A methionine on one helix of the target, an IrrE N-terminal-like domain-containing protein from Bacillota, lies where two kinds of surface meet. To one side are lysines and a tyrosine, offering charges and hydrogen bonds; to the other is a nonpolar patch of leucine, isoleucine and phenylalanine.

Target sequence: MDYKTKKMSRKTARMLAGILRKIFEVDPGGAFPILDVLEKIPDKFENSNYEVVDDDKLDINNPARCFQNAAGGFTIQIKESVYDGAYRYYTGAYRDHITHELCHVFLFSIGYTPVMDRSFNDNELKAYESVEWQAKAVCGEVMMPYEETKGMIPYEIMAKYGVSSAQAKYRQKY

Starting binder, a 76-residue minibinder: SNNKKFDEMTDDDLYELFKEATGSDDYDDMLVVRDIITMYKIDPGLEGMGIDELKKLDISLEALLDFVGEVLARDN

That methionine is M15, and the binder's V32, I36, M39 and E53 gather around it. On the polar side, the binder's D26 and D29 form salt bridges with target K11, while its R34 and D35 reach target K6 and Y112. On the other side, binder M39 and I42 rest against the nonpolar patch, and M49 lies on target K22 and I23. Every structure and outcome here is a computed prediction, not a laboratory measurement.

## Step 1: M39L

The swap M39L, in the binder's second helix, improves predicted binding. Methionine spreads across the target's M15, L16, I19 and I110; leucine keeps I19 and picks up F106. Its branched, less flexible side chain may fit this nonpolar patch with less loss of freedom. The L39 design becomes the running best.

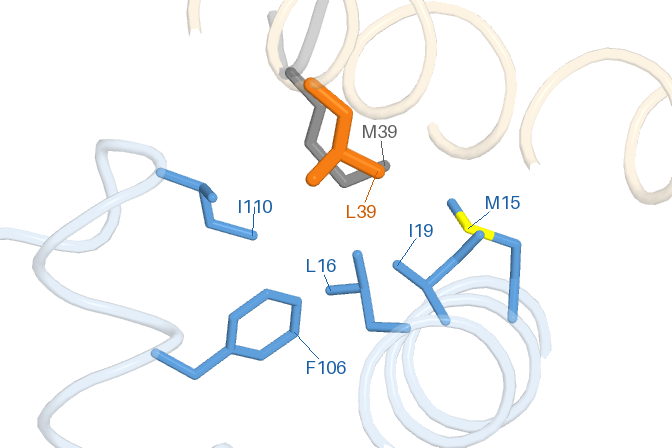
M39L beside target M15, L16, I19, F106 and I110, with the old side chain gray, the new one orange and the target's residues blue. Throughout, dashed lines are the polar contacts of just the one model drawn; some don't hold up in repeat predictions, and the text doesn't count them.

## Step 2: L39A

With L39A, predicted binding is greatly reduced. Leucine lies against target I19 and F106, whereas the alanine variant has no reliable placement on the target. A lone methyl group probably leaves too much of the patch unfilled. L39 stays.

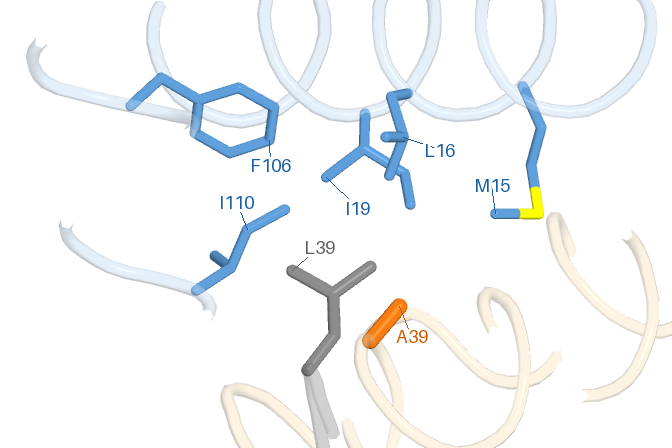
L39A with target M15, L16, I19, F106 and I110.

## Step 3: V32L

V32L, also in the second helix, sharply reduces predicted binding. Leucine meets the same target residues as valine: K11, T12 and M15. Elsewhere the binder gains packing through L31 and L39 but loses its salt bridges from D26 to target K11 and from E53 to target K22. The extra bulk seems to shift the helix at the expense of those charge pairs, and valine is retained.

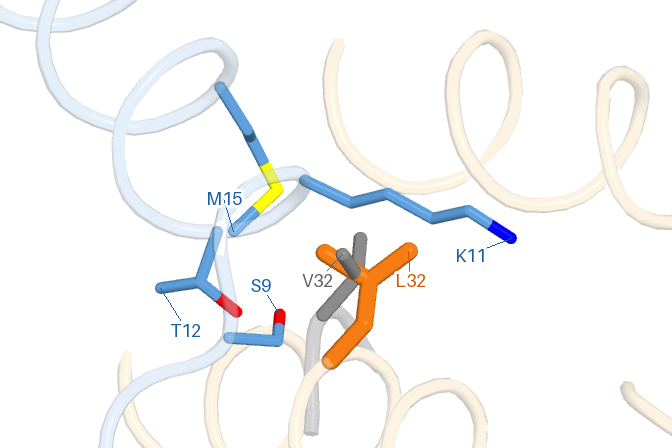
V32L with target S9, K11, T12 and M15.

## Step 4: V32A and R34H

Predicted binding is much reduced when V32A and R34H are made together. In the running best, V32 sits against target K11, T12 and M15, and R34, despite the like charge of target K6 nearby, hydrogen-bonds to Y112 and the backbone of K7. The variant cannot be placed with confidence. Alanine offers less surface and histidine less reach, so either could be responsible. Neither is kept.

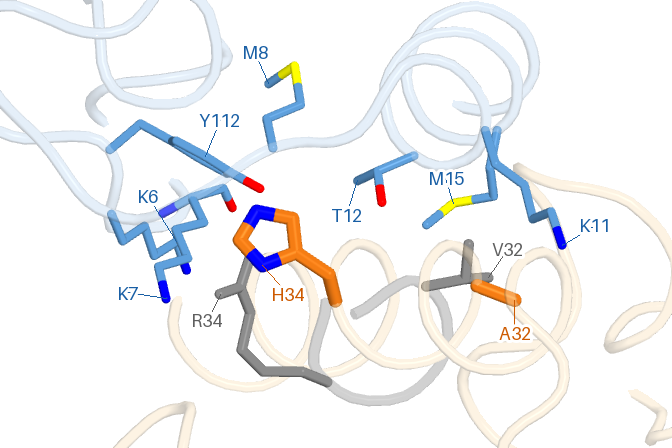
V32A and R34H laid onto the earlier design's pose, with target K6, K7, M8, K11, T12, M15 and Y112.

## Step 5: D11N and L46A

Pairing D11N with L46A leaves predicted binding strongly reduced, and the binder's position on the target becomes uncertain. Binder D11, in the first helix, only grazes target K7, and L46, in the third, only grazes I23. Such faint contacts do not explain the loss; charge or the binder's internal packing may be involved. Both swaps are dropped.

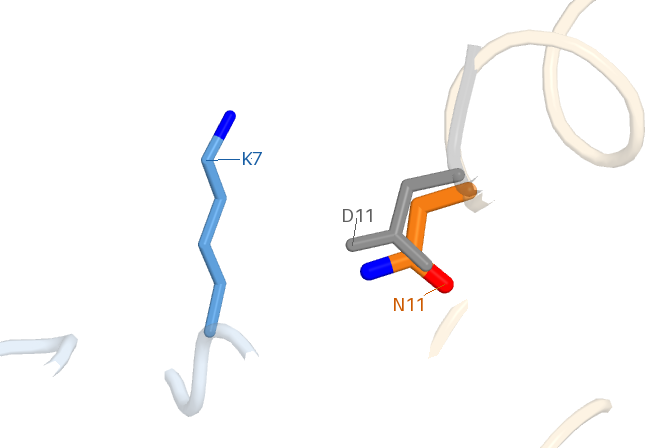
D11N laid onto the earlier design's pose, near target K7.

## Step 6: L17M and E62Q

L17M and E62Q together give improved predicted binding. Neither position, in the binder's first and fourth helices respectively, makes lasting contact with the target before or after. The contacts therefore offer no explanation, and neither swap can be credited alone. Both enter the running best.

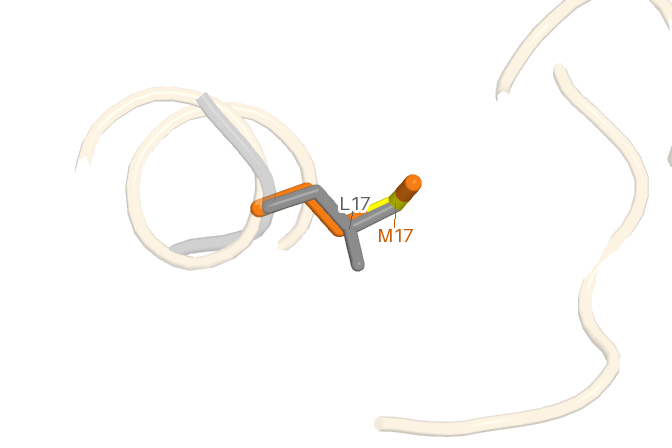
L17M, with no target residue close enough to draw.

## Step 7: D13E

After D13E, predicted binding is essentially unchanged. The swap lengthens an acidic side chain in the first helix, and both versions stay clear of the target. Binder M49 gains a contact with target I23, to no evident benefit. The running best keeps D13.

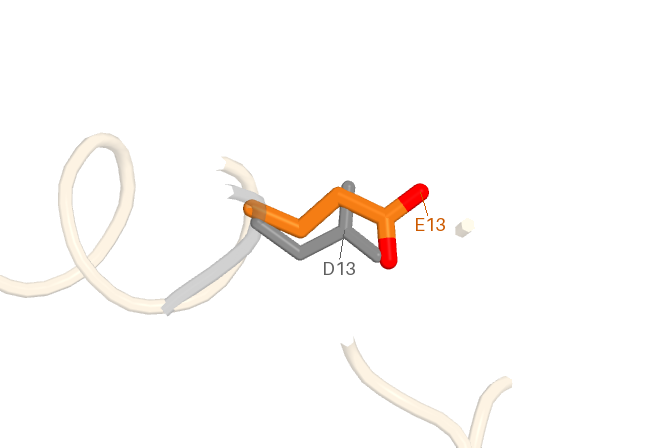
D13E, with no target residue near enough to be shown.

## Step 8: D43N and M49I

D43N with M49I brings a large reduction in predicted binding. Loop position 43 remains out of contact, while isoleucine at 49 keeps methionine's contact with target K22 and adds I23. The contacts do not account for the decline. Branching near the backbone may strain the third helix, or the loop may need its aspartate. The pair is discarded.

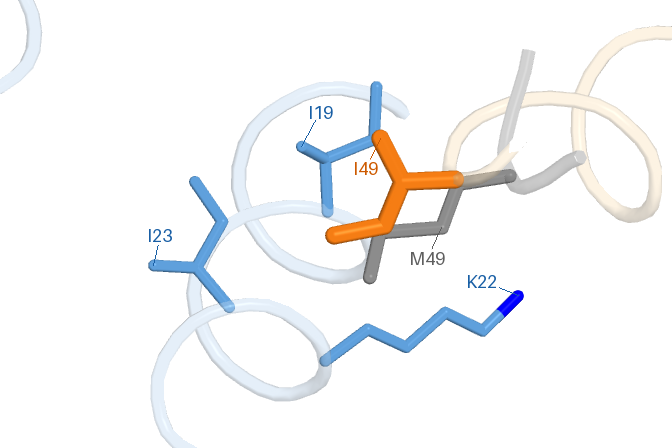
M49I with target I19, K22 and I23.

## Step 9: G45D and G50L

Predicted binding is improved by G45D and G50L, both in the third helix. Neither glycine has a stable contact with the target. D45 has none either, but L50 reaches target I19, adding cover to the patch that binder L39 occupies. That packing is a plausible cause, although replacing flexible glycines may also steady the helix, and the swaps are not tested apart. Both are carried forward.

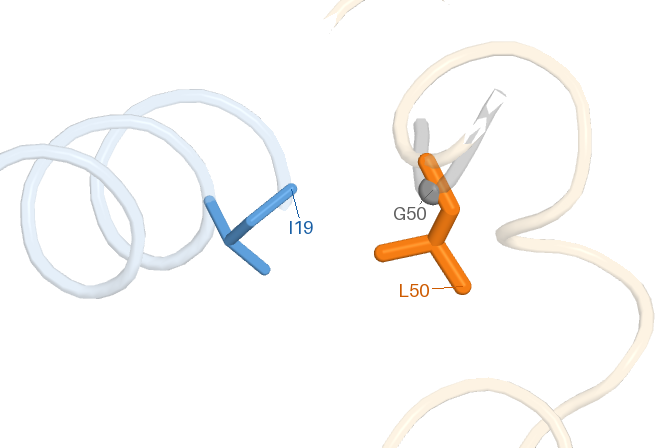
G50L with target I19.

## Step 10: D11H

D11H reduces predicted binding. Histidine presses against target K7, which the aspartate only brushes, but it gives up a negative charge near a lysine-rich loop. That attraction may be worth more than the closer contact, a reading consistent with the earlier variant containing D11N. The aspartate remains.

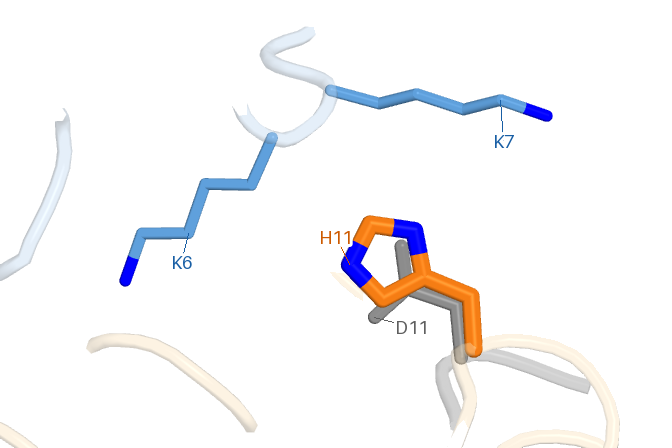
D11H with target K6 and K7.

## Step 11: Y27L and E53S

When Y27L accompanies E53S, predicted binding is reduced. Binder position 27, in the second helix, loses its faint contact with target K7. In the third helix, E53 lies against target M15, whereas the short serine only skims M15 and I19. Lost packing or lost charge could contribute, but the two swaps cannot be separated. The running best stands.

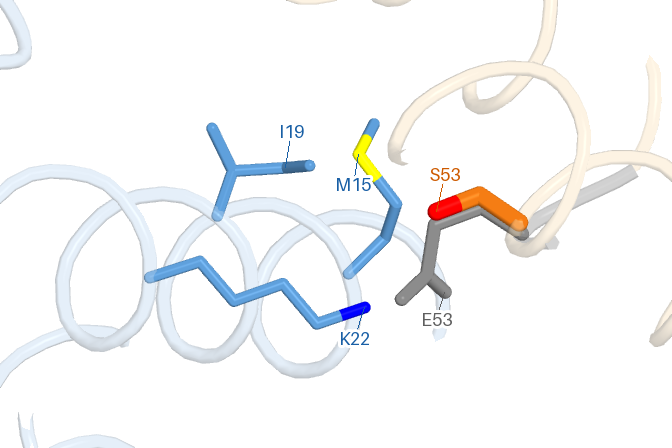
E53S with target M15, I19 and K22.

## Step 12: L39V and M49L

The combination of L39V and M49L has reduced predicted binding. In the running best, L39 contacts target M15, I19 and F106; valine makes only glancing contact with I19 and I110. Leucine at 49 keeps target K22 and adds I19, and binder L46 gains I23. Poor filling at 39 would agree with the alanine result, though M49L may share the blame. Neither swap is adopted.

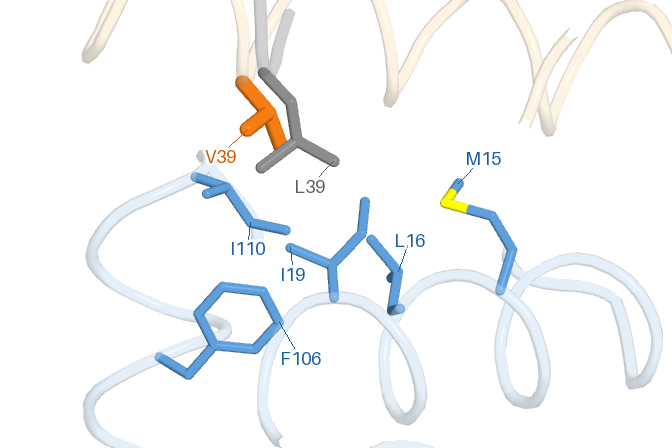
L39V with target M15, L16, I19, F106 and I110.

## Step 13: D28S and D29E

D28S and D29E, early in the second helix, leave predicted binding about the same. Aspartate at 28 rests on target S9, while serine lightly brushes S9, K11 and T12. Glutamate at 29 preserves the salt bridge to target K11, and binder L31 gains contact with K7. The flexible lysine apparently accepts either length of acid. The running best is not replaced.

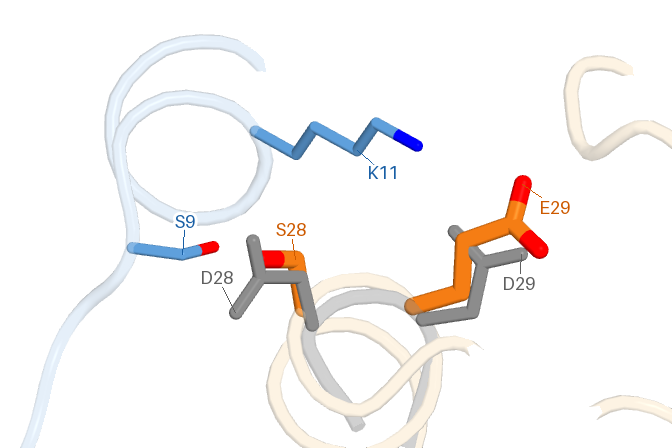
D28S and D29E with target S9 and K11.

## Step 14: M49Y and D52W

Predicted binding holds roughly steady with M49Y and D52W in the third helix. Tyrosine extends methionine's contact with target K22 to G18 and I19, while tryptophan loses the aspartate's slight touch on K22. Binder L50 also comes off target I19, and D35 off T12. The tyrosine may simply trade one contact for another, and the pair is set aside.

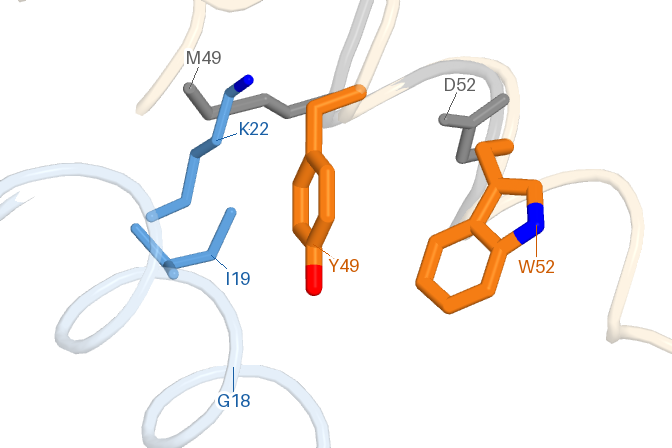
M49Y and D52W with target G18, I19 and K22.

## Step 15: D11N and D29N

D11N and D29N jointly reduce predicted binding. Position 11 still only grazes target K7, and binder L31 gains contact there, but at 29 the salt bridge with target K11 becomes a hydrogen bond. Each swap removes a negative charge facing lysines, which probably weakens the attraction, though their shares are unknown. Both aspartates stay.

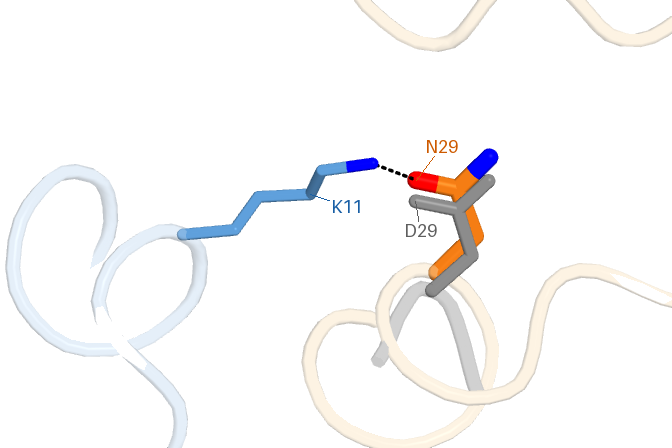
D29N with target K11.

## Step 16: E53L

Under E53L, predicted binding is steeply reduced. Leucine keeps the glutamate's contact with target M15 and adds I19; binder M49 also reaches I19, while L50 loses it. Crowding may play a part, as may the loss of an acid near target K22, a loss shared by the serine variant. E53 is retained.

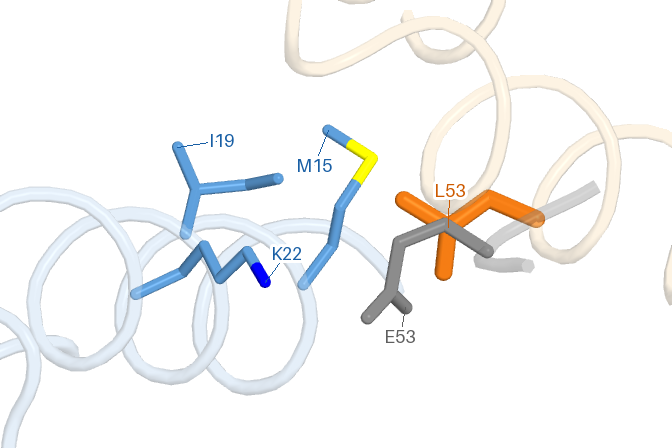
E53L with target M15, I19 and K22.

## Step 17: D26N and L39H

D26N plus L39H reduces predicted binding by a wide margin. In the binder's loop, the salt bridge from position 26 to target K11 fades to a marginal contact. Histidine at 39 keeps target I19 and F106 and exchanges M15 for I110, while binder D35 shifts its packing from T12 to L16. Both a broken charge pair and a polar ring in a nonpolar patch could be costly. Neither swap is carried forward.

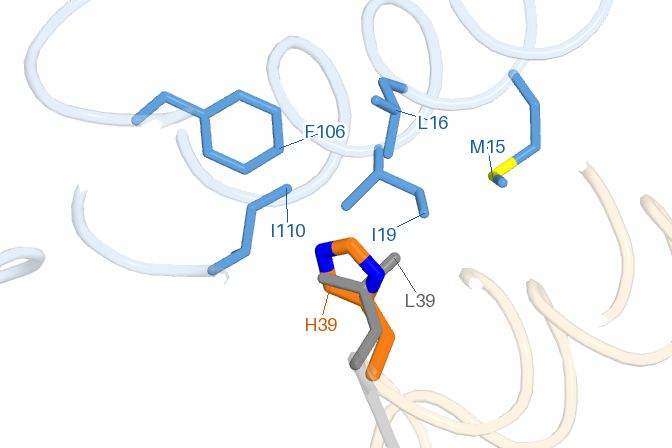
L39H with target M15, L16, I19, F106 and I110.

## Step 18: L31H and R34W

With L31H and R34W in the second helix, predicted binding is heavily reduced. L31 lies loosely beside target K7, S9 and T12, and R34 hydrogen-bonds to Y112 and the K7 backbone; the variant has no dependable bound position. Tryptophan is unlikely to reproduce arginine's bonds, but R34 is never changed alone, so its role remains an inference. The running best stands.

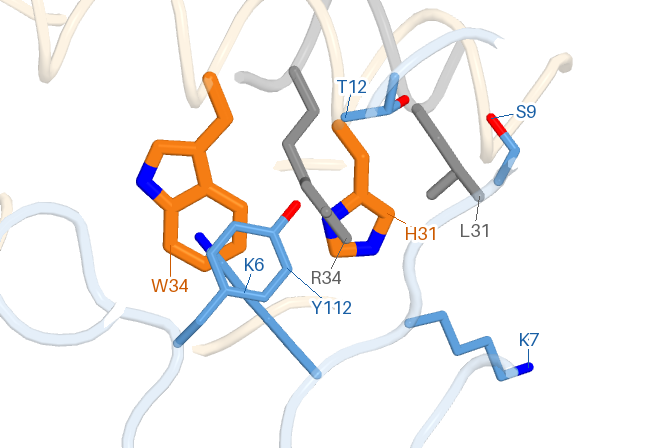
L31H and R34W with target K6, K7, S9, T12 and Y112.

## What the target wants

The best design overall is that of step 9, carrying L17M, M39L, G45D, G50L and E62Q. Its predicted binding is greatly improved over the start, and its interface is modelled with confidence.

Final sequence: SNNKKFDEMTDDDLYEMFKEATGSDDYDDMLVVRDIITLYKIDPDLEGMLIDELKKLDISLQALLDFVGEVLARDN

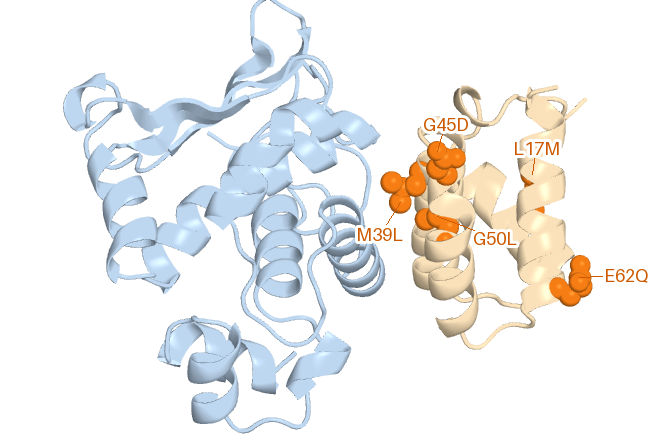
The final complex, with the target pale blue, the binder pale orange and the side chains that differ from the start as orange spheres.

The predictions favor a second helix that fits the nonpolar surface closely. Binder position 39 does best with leucine against target M15, I19 and F106; variants with smaller or polar residues there fare worse. Position 32 prefers valine to the bulkier leucine. Around them, binder I36 covers target M15, T38 and I42 cover I110, and L50 adds cover on I19.

On the polar side, the predictions favor acids at binder positions 26 and 29 for target K11, with either length apparently tolerated at 29, and aspartate at 11 near K7. They also favor keeping R34, which joins D35 in hydrogen-bonding to target Y112, although the evidence for 26, 29 and 34 comes from paired swaps. Near target M15 and K22, glutamate suits position 53, and no variant replacing M49 does better. The changes to avoid are shrinking 39, enlarging 32, and trading the acids that face the lysines for extra packing.